# Shaping a nanobody against Streptomyces chorismate mutase

The starting design was a 116-residue nanobody (VHH), modelled with all three CDR loops against a largely helical face of Streptomyces chorismate mutase. Both the complex structures and the binding effects judged from them were computed, not measured.

Target: MSPAPGPAAVRAVRGGITVAEDSPRQIADATRTLVGELLVRNGLERDAVISLIFTCSPDLTSDTPALALREDGWEVPALCAADTAWSGAPARTVRVLAHVTSCGPLAPVYLGDCAPTRPVQSPA

Starting design: QLQLVESGGGLVQAGGSMRLSCAASGTGWIEEMGWHRQAPGKQRELVAKIRVDSIEYDDSVKGRFTISRDNTKNTVYLQMNSLKVEDTAVYYCAALVVGRRNETYWGQGTQVTVSS

Here is the predicted structure of the unmutated complex.
């Protein structure tokens, strides 16, 4: 059996996905995939989600991730913002921060080469 | 609600090949699709499953079976090569759907019979 869960609380979990191209369909499909994997891998269901905050990299301009949720009839509070443009930022990336009710712990989900990392320095 | 319709089963000689397909219709976020099988007198067991970034096979079919998915049609396929008599079973399509509760939906099953 799993370790005893902690008390249910508001918790946060992050994720990201690389989008194949800047098109409404590809953004919507990627958004569904990212959110679905975030929920399934963390043992969460839609009713546990309090809010979703998406960001899009600047090269994704054709649509907004939150539209896919409305099209599927999911009335979750969601916000969509532009991501910070910096030289290390991955291209064609949708990111999410989810606030959920959970007994924790939660693990982030990154699909494609979009995980936020700093370079690991080699040992001496 | 989600409905799963399997096709492609039947009778095949050992060493032969067969392809199963399963089409999903209805509403829902399908996060995983796959195949399970149940031989007479045995429990249902995983054969193969596919998610966005991973594929899993039971060890008994590895190298002989290939699962693939067409997301535009919400259809999953199982290509079965080098079939053995012990592969004889009812094969069930399964889909994990994210929703108010995450639920697994099952097809009606299709008989695969491998004769020696």
């Amino acid at each position: 059996m799993s370790p005893a869960p902690g008390p249910a609380a508001v918790r946060a979990v992050r994720g990201g996905i690389t989008v194949a191209e800047d098109s409404p369909r590809q953004i919507a499909d990627a958004t569904r995939t990212l959110v679905g994997e975030l929920l399934v891998r963390n043992g969460l269901e839609r009713d546990a989600v309090i809010s979703l905050i998406f960001t899009c990299s600047p090269d994704l301009t054709s649509d907004t991730p939150a539209l896919a949720l409305r099209e599927d009839g999911w009335e979750v509070p969601a916000l969509c913002a532009a991501d910070t443009a910096w030289s290390g930022a991955p291209a064609r990336t949708v990111r999410v921060l989810a606030h959920v009710t959970s007994c924790g712990p939660l693990a982030p989900v990154y699909l494609g080469d979009c995980a936020p990392t700093r370079p690991v320095q080699s040992p001496a | 609600q989600l409905q799963l319709v399997e096709s492609g089963g039947g009778l095949v000689q050992a060493g032969g090949s067969m392809r199963l397909s399963c089409a999903a219709s209805g509403t829902g976020w399908i996060e995983e699709m796959g195949w399970h099988r149940q031989a007479p007198g045995k429990q249902r067991e995983l054969v193969a499953k596919i998610r966005v970034d991973s594929i899993e096979y039971d060890d008994s079919v590895k190298g002989r079976f290939t699962i693939s998915r067409d997301n535009t049609k919400n259809t999953v396929y199982l290509q079965m090569n080098s079939l053995k008599v012990e592969d004889t079973a009812v094969y069930y399509c399964a889909a994990l759907v994210v929703g108010r509760r995450n639920e697994t939906y099952w097809g009606q099953g299709t008989q695969v019979t491998v004769s020696s």

Residues are numbered sequentially along each chain, not by an antibody scheme. In CDR1, W29 lay among target R32, V35, L69, D72 and W74, while E31 rested on target G36 and V40. In CDR2, V52 met target T33, E37 and L111, and R51 and D53 formed salt bridges with target E37 and R41, respectively. CDR3 reached target G36 and V40 and followed the target's L44 to D47 stretch.

Each variant was made from the current lead, the best design up to that point, and compared with it.

## 1. G28A

G28A in CDR1 rendered the binder less potent in the prediction. The glycine had made no consistent contact with the target, and the alanine variant could not be placed with confidence, so contacts did not explain the loss. The starting design remained the lead.

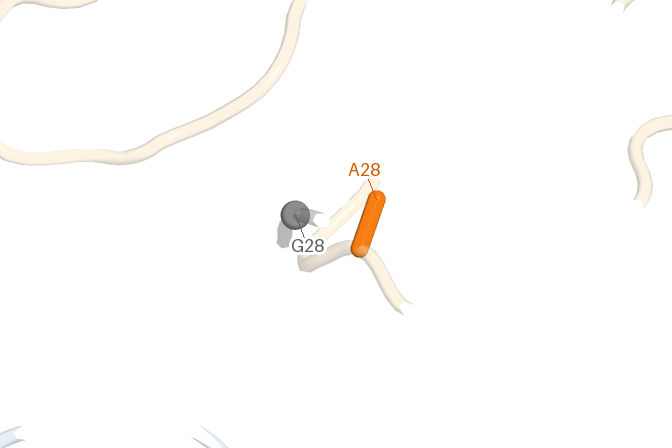
Binder change G28A, with the old side chain gray and the new one orange; target residues, blue in the close-ups, are too distant to appear here. Each close-up shows one of several predicted models, with close polar atoms joined by dashes; the text goes by what most predictions agree on, which may be fewer bonds.

## 2. E31V

With E31V in place in CDR1, the target was predicted to be engaged better than by the current lead. The glutamate had rested on target G36 and V40 and hydrogen-bonded to the backbone of target E37, but it also sat near that residue's negative charge.

Valine gave up the hydrogen bond and kept the packing, and binder D53 no longer crowded target E37. Less charge repulsion, together with a nonpolar side chain on a nonpolar patch, probably accounted for the gain. E31V was carried forward.

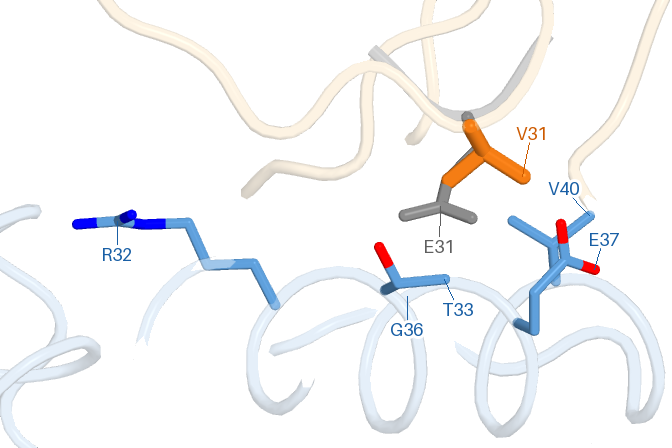
Binder change E31V beside target R32, T33, G36, E37 and V40.

## 3. V52A

Carrying V52A in CDR2, the nanobody was expected to bind about as before. Valine had sat against target T33, E37 and L111, whereas alanine only grazed the first two, and binder D53 again approached the like charge of target E37. The valine's packing apparently contributed little, and the lead was unchanged.

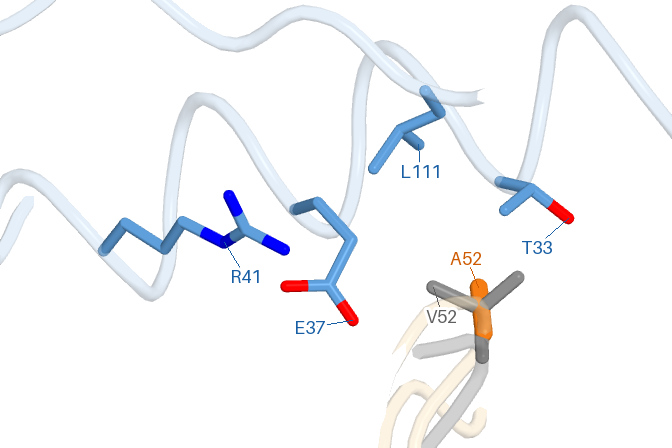
Binder change V52A with target T33, E37, R41 and L111.

## 4. R100S

R100S in CDR3 left the binder's predicted potency about the same. Arginine had formed a salt bridge with target D47, while serine merely brushed target E45 and D47. Salt bridges often give little net benefit because both charges must shed water to pair, which may have applied here. The change was not kept.

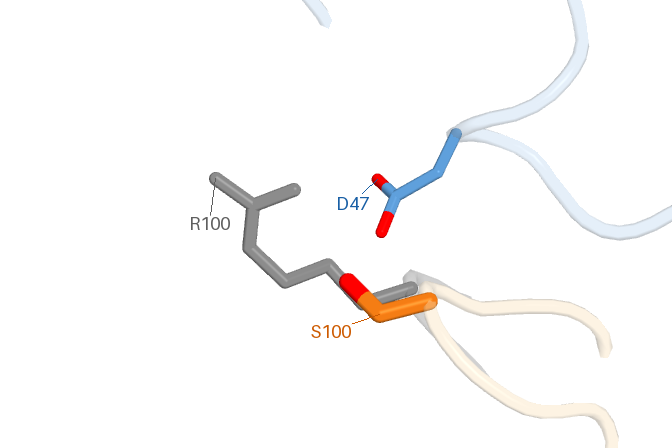
Binder change R100S near target D47.

## 5. V31T and V52W

With V31T in CDR1 and V52W in CDR2, modelled engagement was worse than for the current lead. Threonine covered target G36 and V40 as valine had, but brought a hydroxyl to that nonpolar patch. Tryptophan kept target T33 and L111 and exchanged target E37 for G112. Either the polarity or the bulk could have been responsible, and both changes were dropped.

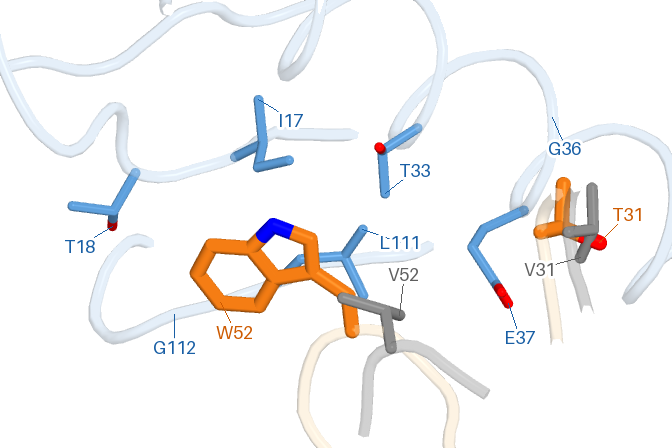
Binder changes V31T and V52W among target residues including T33, G36, E37, L111 and G112.

## 6. V31I and L96V

Given V31I in CDR1 and L96V in CDR3, the nanobody was predicted to bind less readily. In the lead, both positions leaned on target V40, and V31 also covered target G36. The variant yielded no reliable placement. Lengthening one side chain while shortening the other may have spoiled their shared fit, and the lead stood.

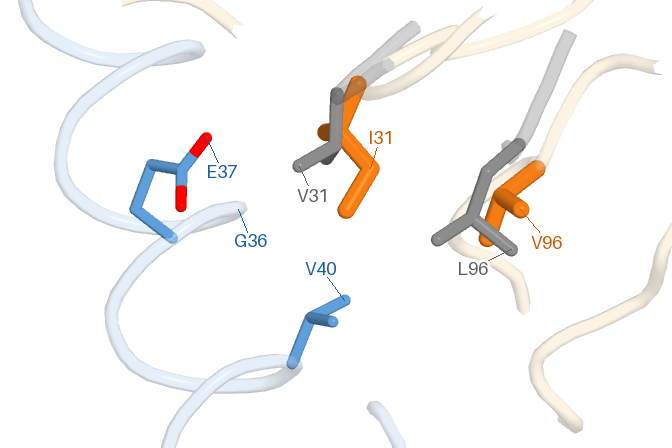
Binder changes V31I and L96V around target G36, E37 and V40.

## 7. V52I and L96V

V52I in CDR2 and L96V in CDR3 rendered the binder far less potent by prediction. The lead's V52 had touched target T33, E37 and L111, and its L96 target V40, but the new complex was too uncertain to read. L96V was common to this variant and the previous one, which cast suspicion on it without isolating it. Neither change was retained.

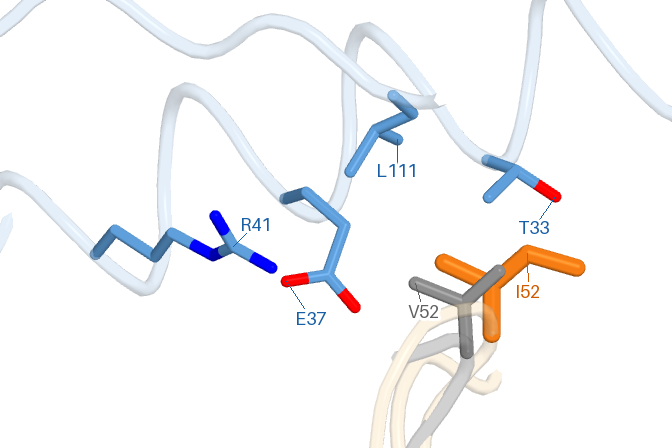
Binder change V52I with target T33, E37, R41 and L111.

## 8. R101T

With R101T in CDR3, the target was predicted to be engaged about as well as by the current lead. Arginine had both lain against target E45 and formed a salt bridge with it. Threonine preserved the packing alone, suggesting that the charge was dispensable in this setting. The lead kept R101.

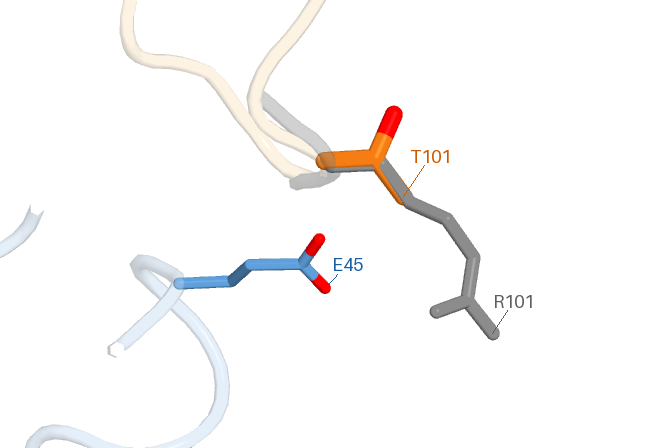
Binder change R101T next to target E45.

## 9. W29Y

Bearing W29Y in CDR1, the nanobody bound less readily in the model. Tyrosine retained tryptophan's contacts with target R32, L69, D72 and W74, including a hydrogen bond to D72, but lost target V35. The smaller ring probably filled this largely hydrophobic pocket less completely. Tryptophan stayed.

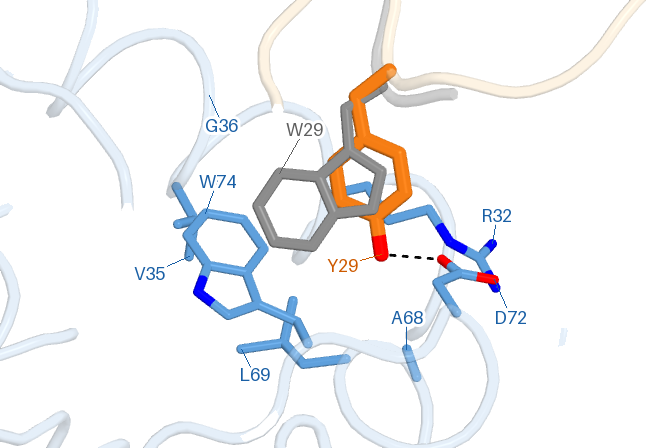
Binder change W29Y among target residues including R32, V35, L69, D72 and W74.

## 10. R100Y and R101W

R100Y and R101W, neighbours in CDR3, lowered the binder's computed potency. The arginines' salt bridges to target D47 and E45 disappeared. Tyrosine only skimmed target E45, R46 and D47, and tryptophan hardly reached target E45. The large rings seemed to find little to rest on along this charged stretch, and the pair was set aside.

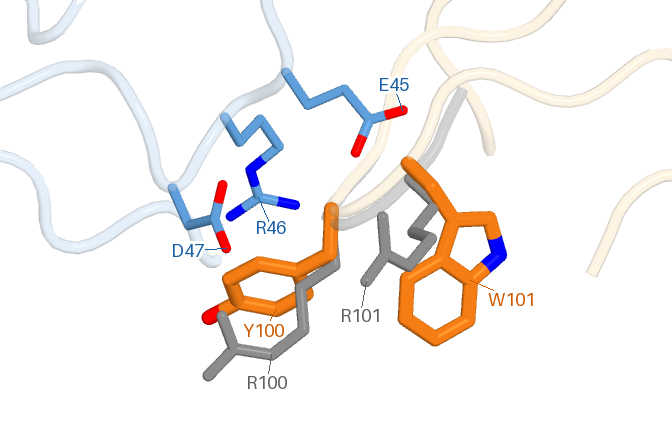
Binder changes R100Y and R101W along target E45, R46 and D47.

## 11. G28A and R100A

With G28A in CDR1 and R100A in CDR3, predicted engagement was better than for the current lead. Position 28 still made no lasting contact, and A100 traded the salt bridge with target D47 for glancing contact with target E45, R46 and D47. Binder W29 meanwhile left target D72, settled against target G36 and hydrogen-bonded to the backbone of target R32.

G28A alone had been unfavorable in the starting design, and R100A was never tested alone, so neither could take the credit. A subtle reseating of the loops was one possible explanation. Both changes were carried forward.

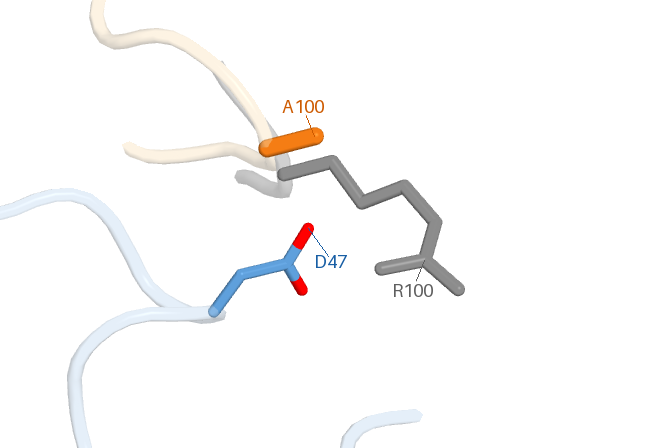
Binder change R100A near target D47.

## 12. N102I

After N102I in CDR3, the nanobody was expected to bind more readily. Asparagine had hydrogen-bonded to the backbone of target L44. Isoleucine lost that bond but nestled against target L39, V40 and E45, while its own backbone kept a hydrogen bond to target E45.

Elsewhere, the backbone of binder G99 gained a hydrogen bond to target R46, while binder W29 and V98 lost contact with target R46 and G36, respectively. Covering nonpolar surface probably outweighed these losses, and this variant became the lead.

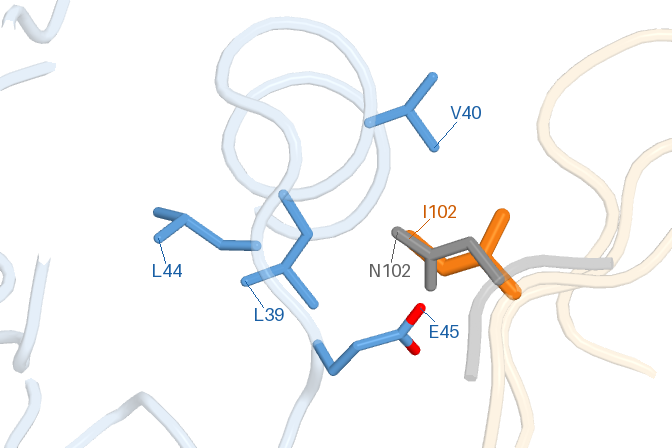
Binder change N102I with target L39, V40, L44 and E45.

## 13. R51L

R51L in CDR2 made the binder less potent in the model. Arginine had formed a salt bridge with target E37, despite lying near the positive target R41. Leucine scarcely met either, and binder V52 also lost its packing against target E37. The charge pair was apparently worth more than the nearby repulsion cost, so R51 remained.

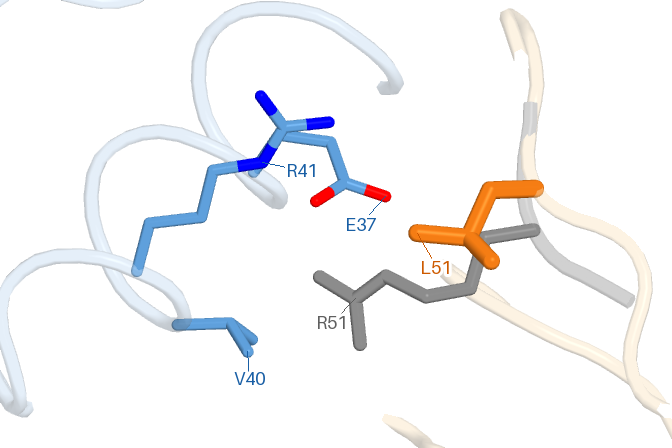
Binder change R51L facing target E37, V40 and R41.

## 14. W29L and R101G

With W29L in CDR1 and R101G in CDR3, predicted engagement was far worse than for the current lead. Leucine touched target R32, L69, D72 and W74, but lacked tryptophan's reach to target V35 and G36 and its hydrogen bond to the R32 backbone. Glycine gave up the salt bridge and nearly all contact with target E45.

Binder I102 also came away from target L39 and E45, losing its backbone hydrogen bond. New contacts from binder V98 to target L39 and binder I102 to target G43 evidently did not compensate. Both changes may have contributed, and neither was kept.

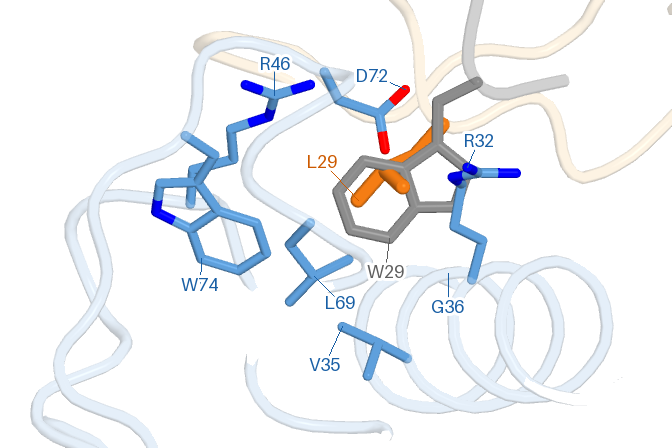
Binder change W29L among target residues including R32, V35, G36, L69, D72 and W74.

## 15. R101A

Carrying R101A alone in CDR3, the nanobody was predicted to bind far less readily. Alanine kept only a faint contact with target E45, losing both the packing and the salt bridge. Binder I102 slipped off target L39, and binder W29 exchanged its target G36 contact and R32 backbone bond for a hydrogen bond to target D72.

Threonine had been tolerated here while still lying against target E45, so packing may have mattered more than charge. That test used an earlier lead, however, and the arginine could have become more important since. R101 was retained.

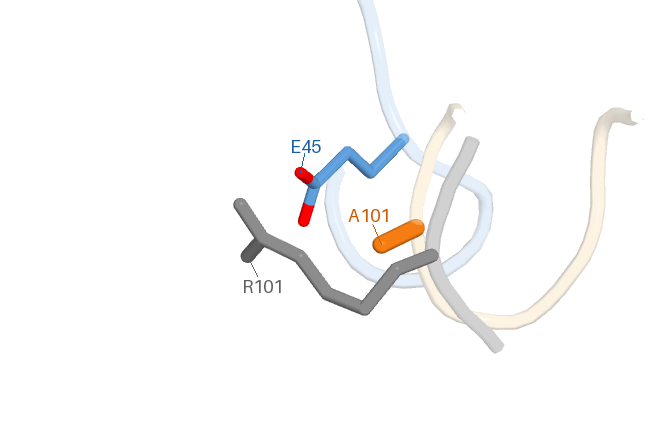
Binder change R101A next to target E45.

## 16. L96R and G99Y

L96R and G99Y in CDR3 rendered the binder far less potent by prediction. Arginine largely lost leucine's contact with target V40, and tyrosine only grazed target R46, to which the glycine backbone had hydrogen-bonded. The backbones of binder V98 and A100 bonded to target R46 instead, although V98 stopped packing against it. Binder W29 again traded target G36 and the R32 backbone bond for a bond to target D72.

A charge beside nonpolar surface, a bulky replacement for a flexible glycine, or both could have caused the drop. The lead was unchanged.

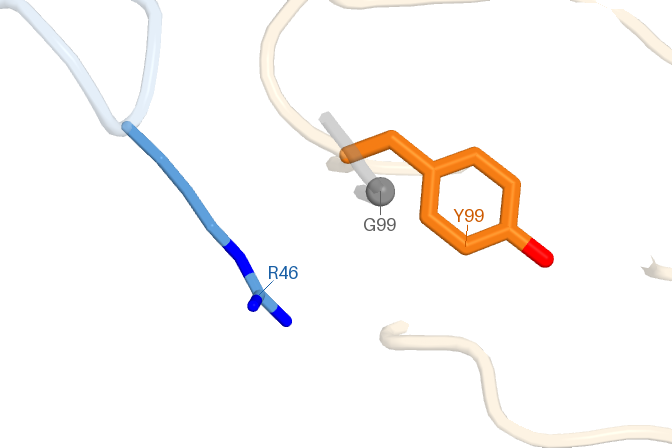
Binder change G99Y beside target R46.

## The resulting design

The best design overall was variant 12, which carried G28A, E31V, R100A and N102I. It was predicted to bind far better than the start, and its interface was modelled with confidence.

Final design: QLQLVESGGGLVQAGGSMRLSCAASGTAWIVEMGWHRQAPGKQRELVAKIRVDSIEYDDSVKGRFTISRDNTKNTVYLQMNSLKVEDTAVYYCAALVVGARIETYWGQGTQVTVSS

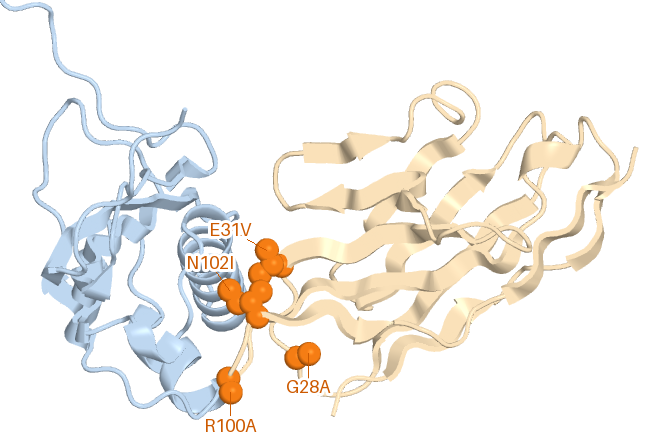
The whole final complex, with the target pale blue, the binder pale orange and the side chains that differ from the start as orange spheres.

## What this target wants from a binder

The predictions favored nonpolar cover for the target helix around G36, L39 and V40, supplied by valine at binder position 31, leucine at 96 and isoleucine at 102. They also favored tryptophan at 29, large enough to span target R32, V35, L69 and W74.

Around this core, the preferred design paired binder R51 with target E37 and kept a side chain at 101 that lay against target E45. Binder D53 paired with target R41, though it was never varied. Position 100 needed no salt bridge, position 52 tolerated alanine, and alanine at 28 was favored only in the variant that also carried V31 and A100.

The predictions argued against a negative charge at binder position 31, a smaller ring at 29, leucine at 51 and a very short side chain at 101. More tentatively, because the changes came in pairs, they disfavored replacing binder L96 or placing bulky aromatics at 52 and 99 to 101.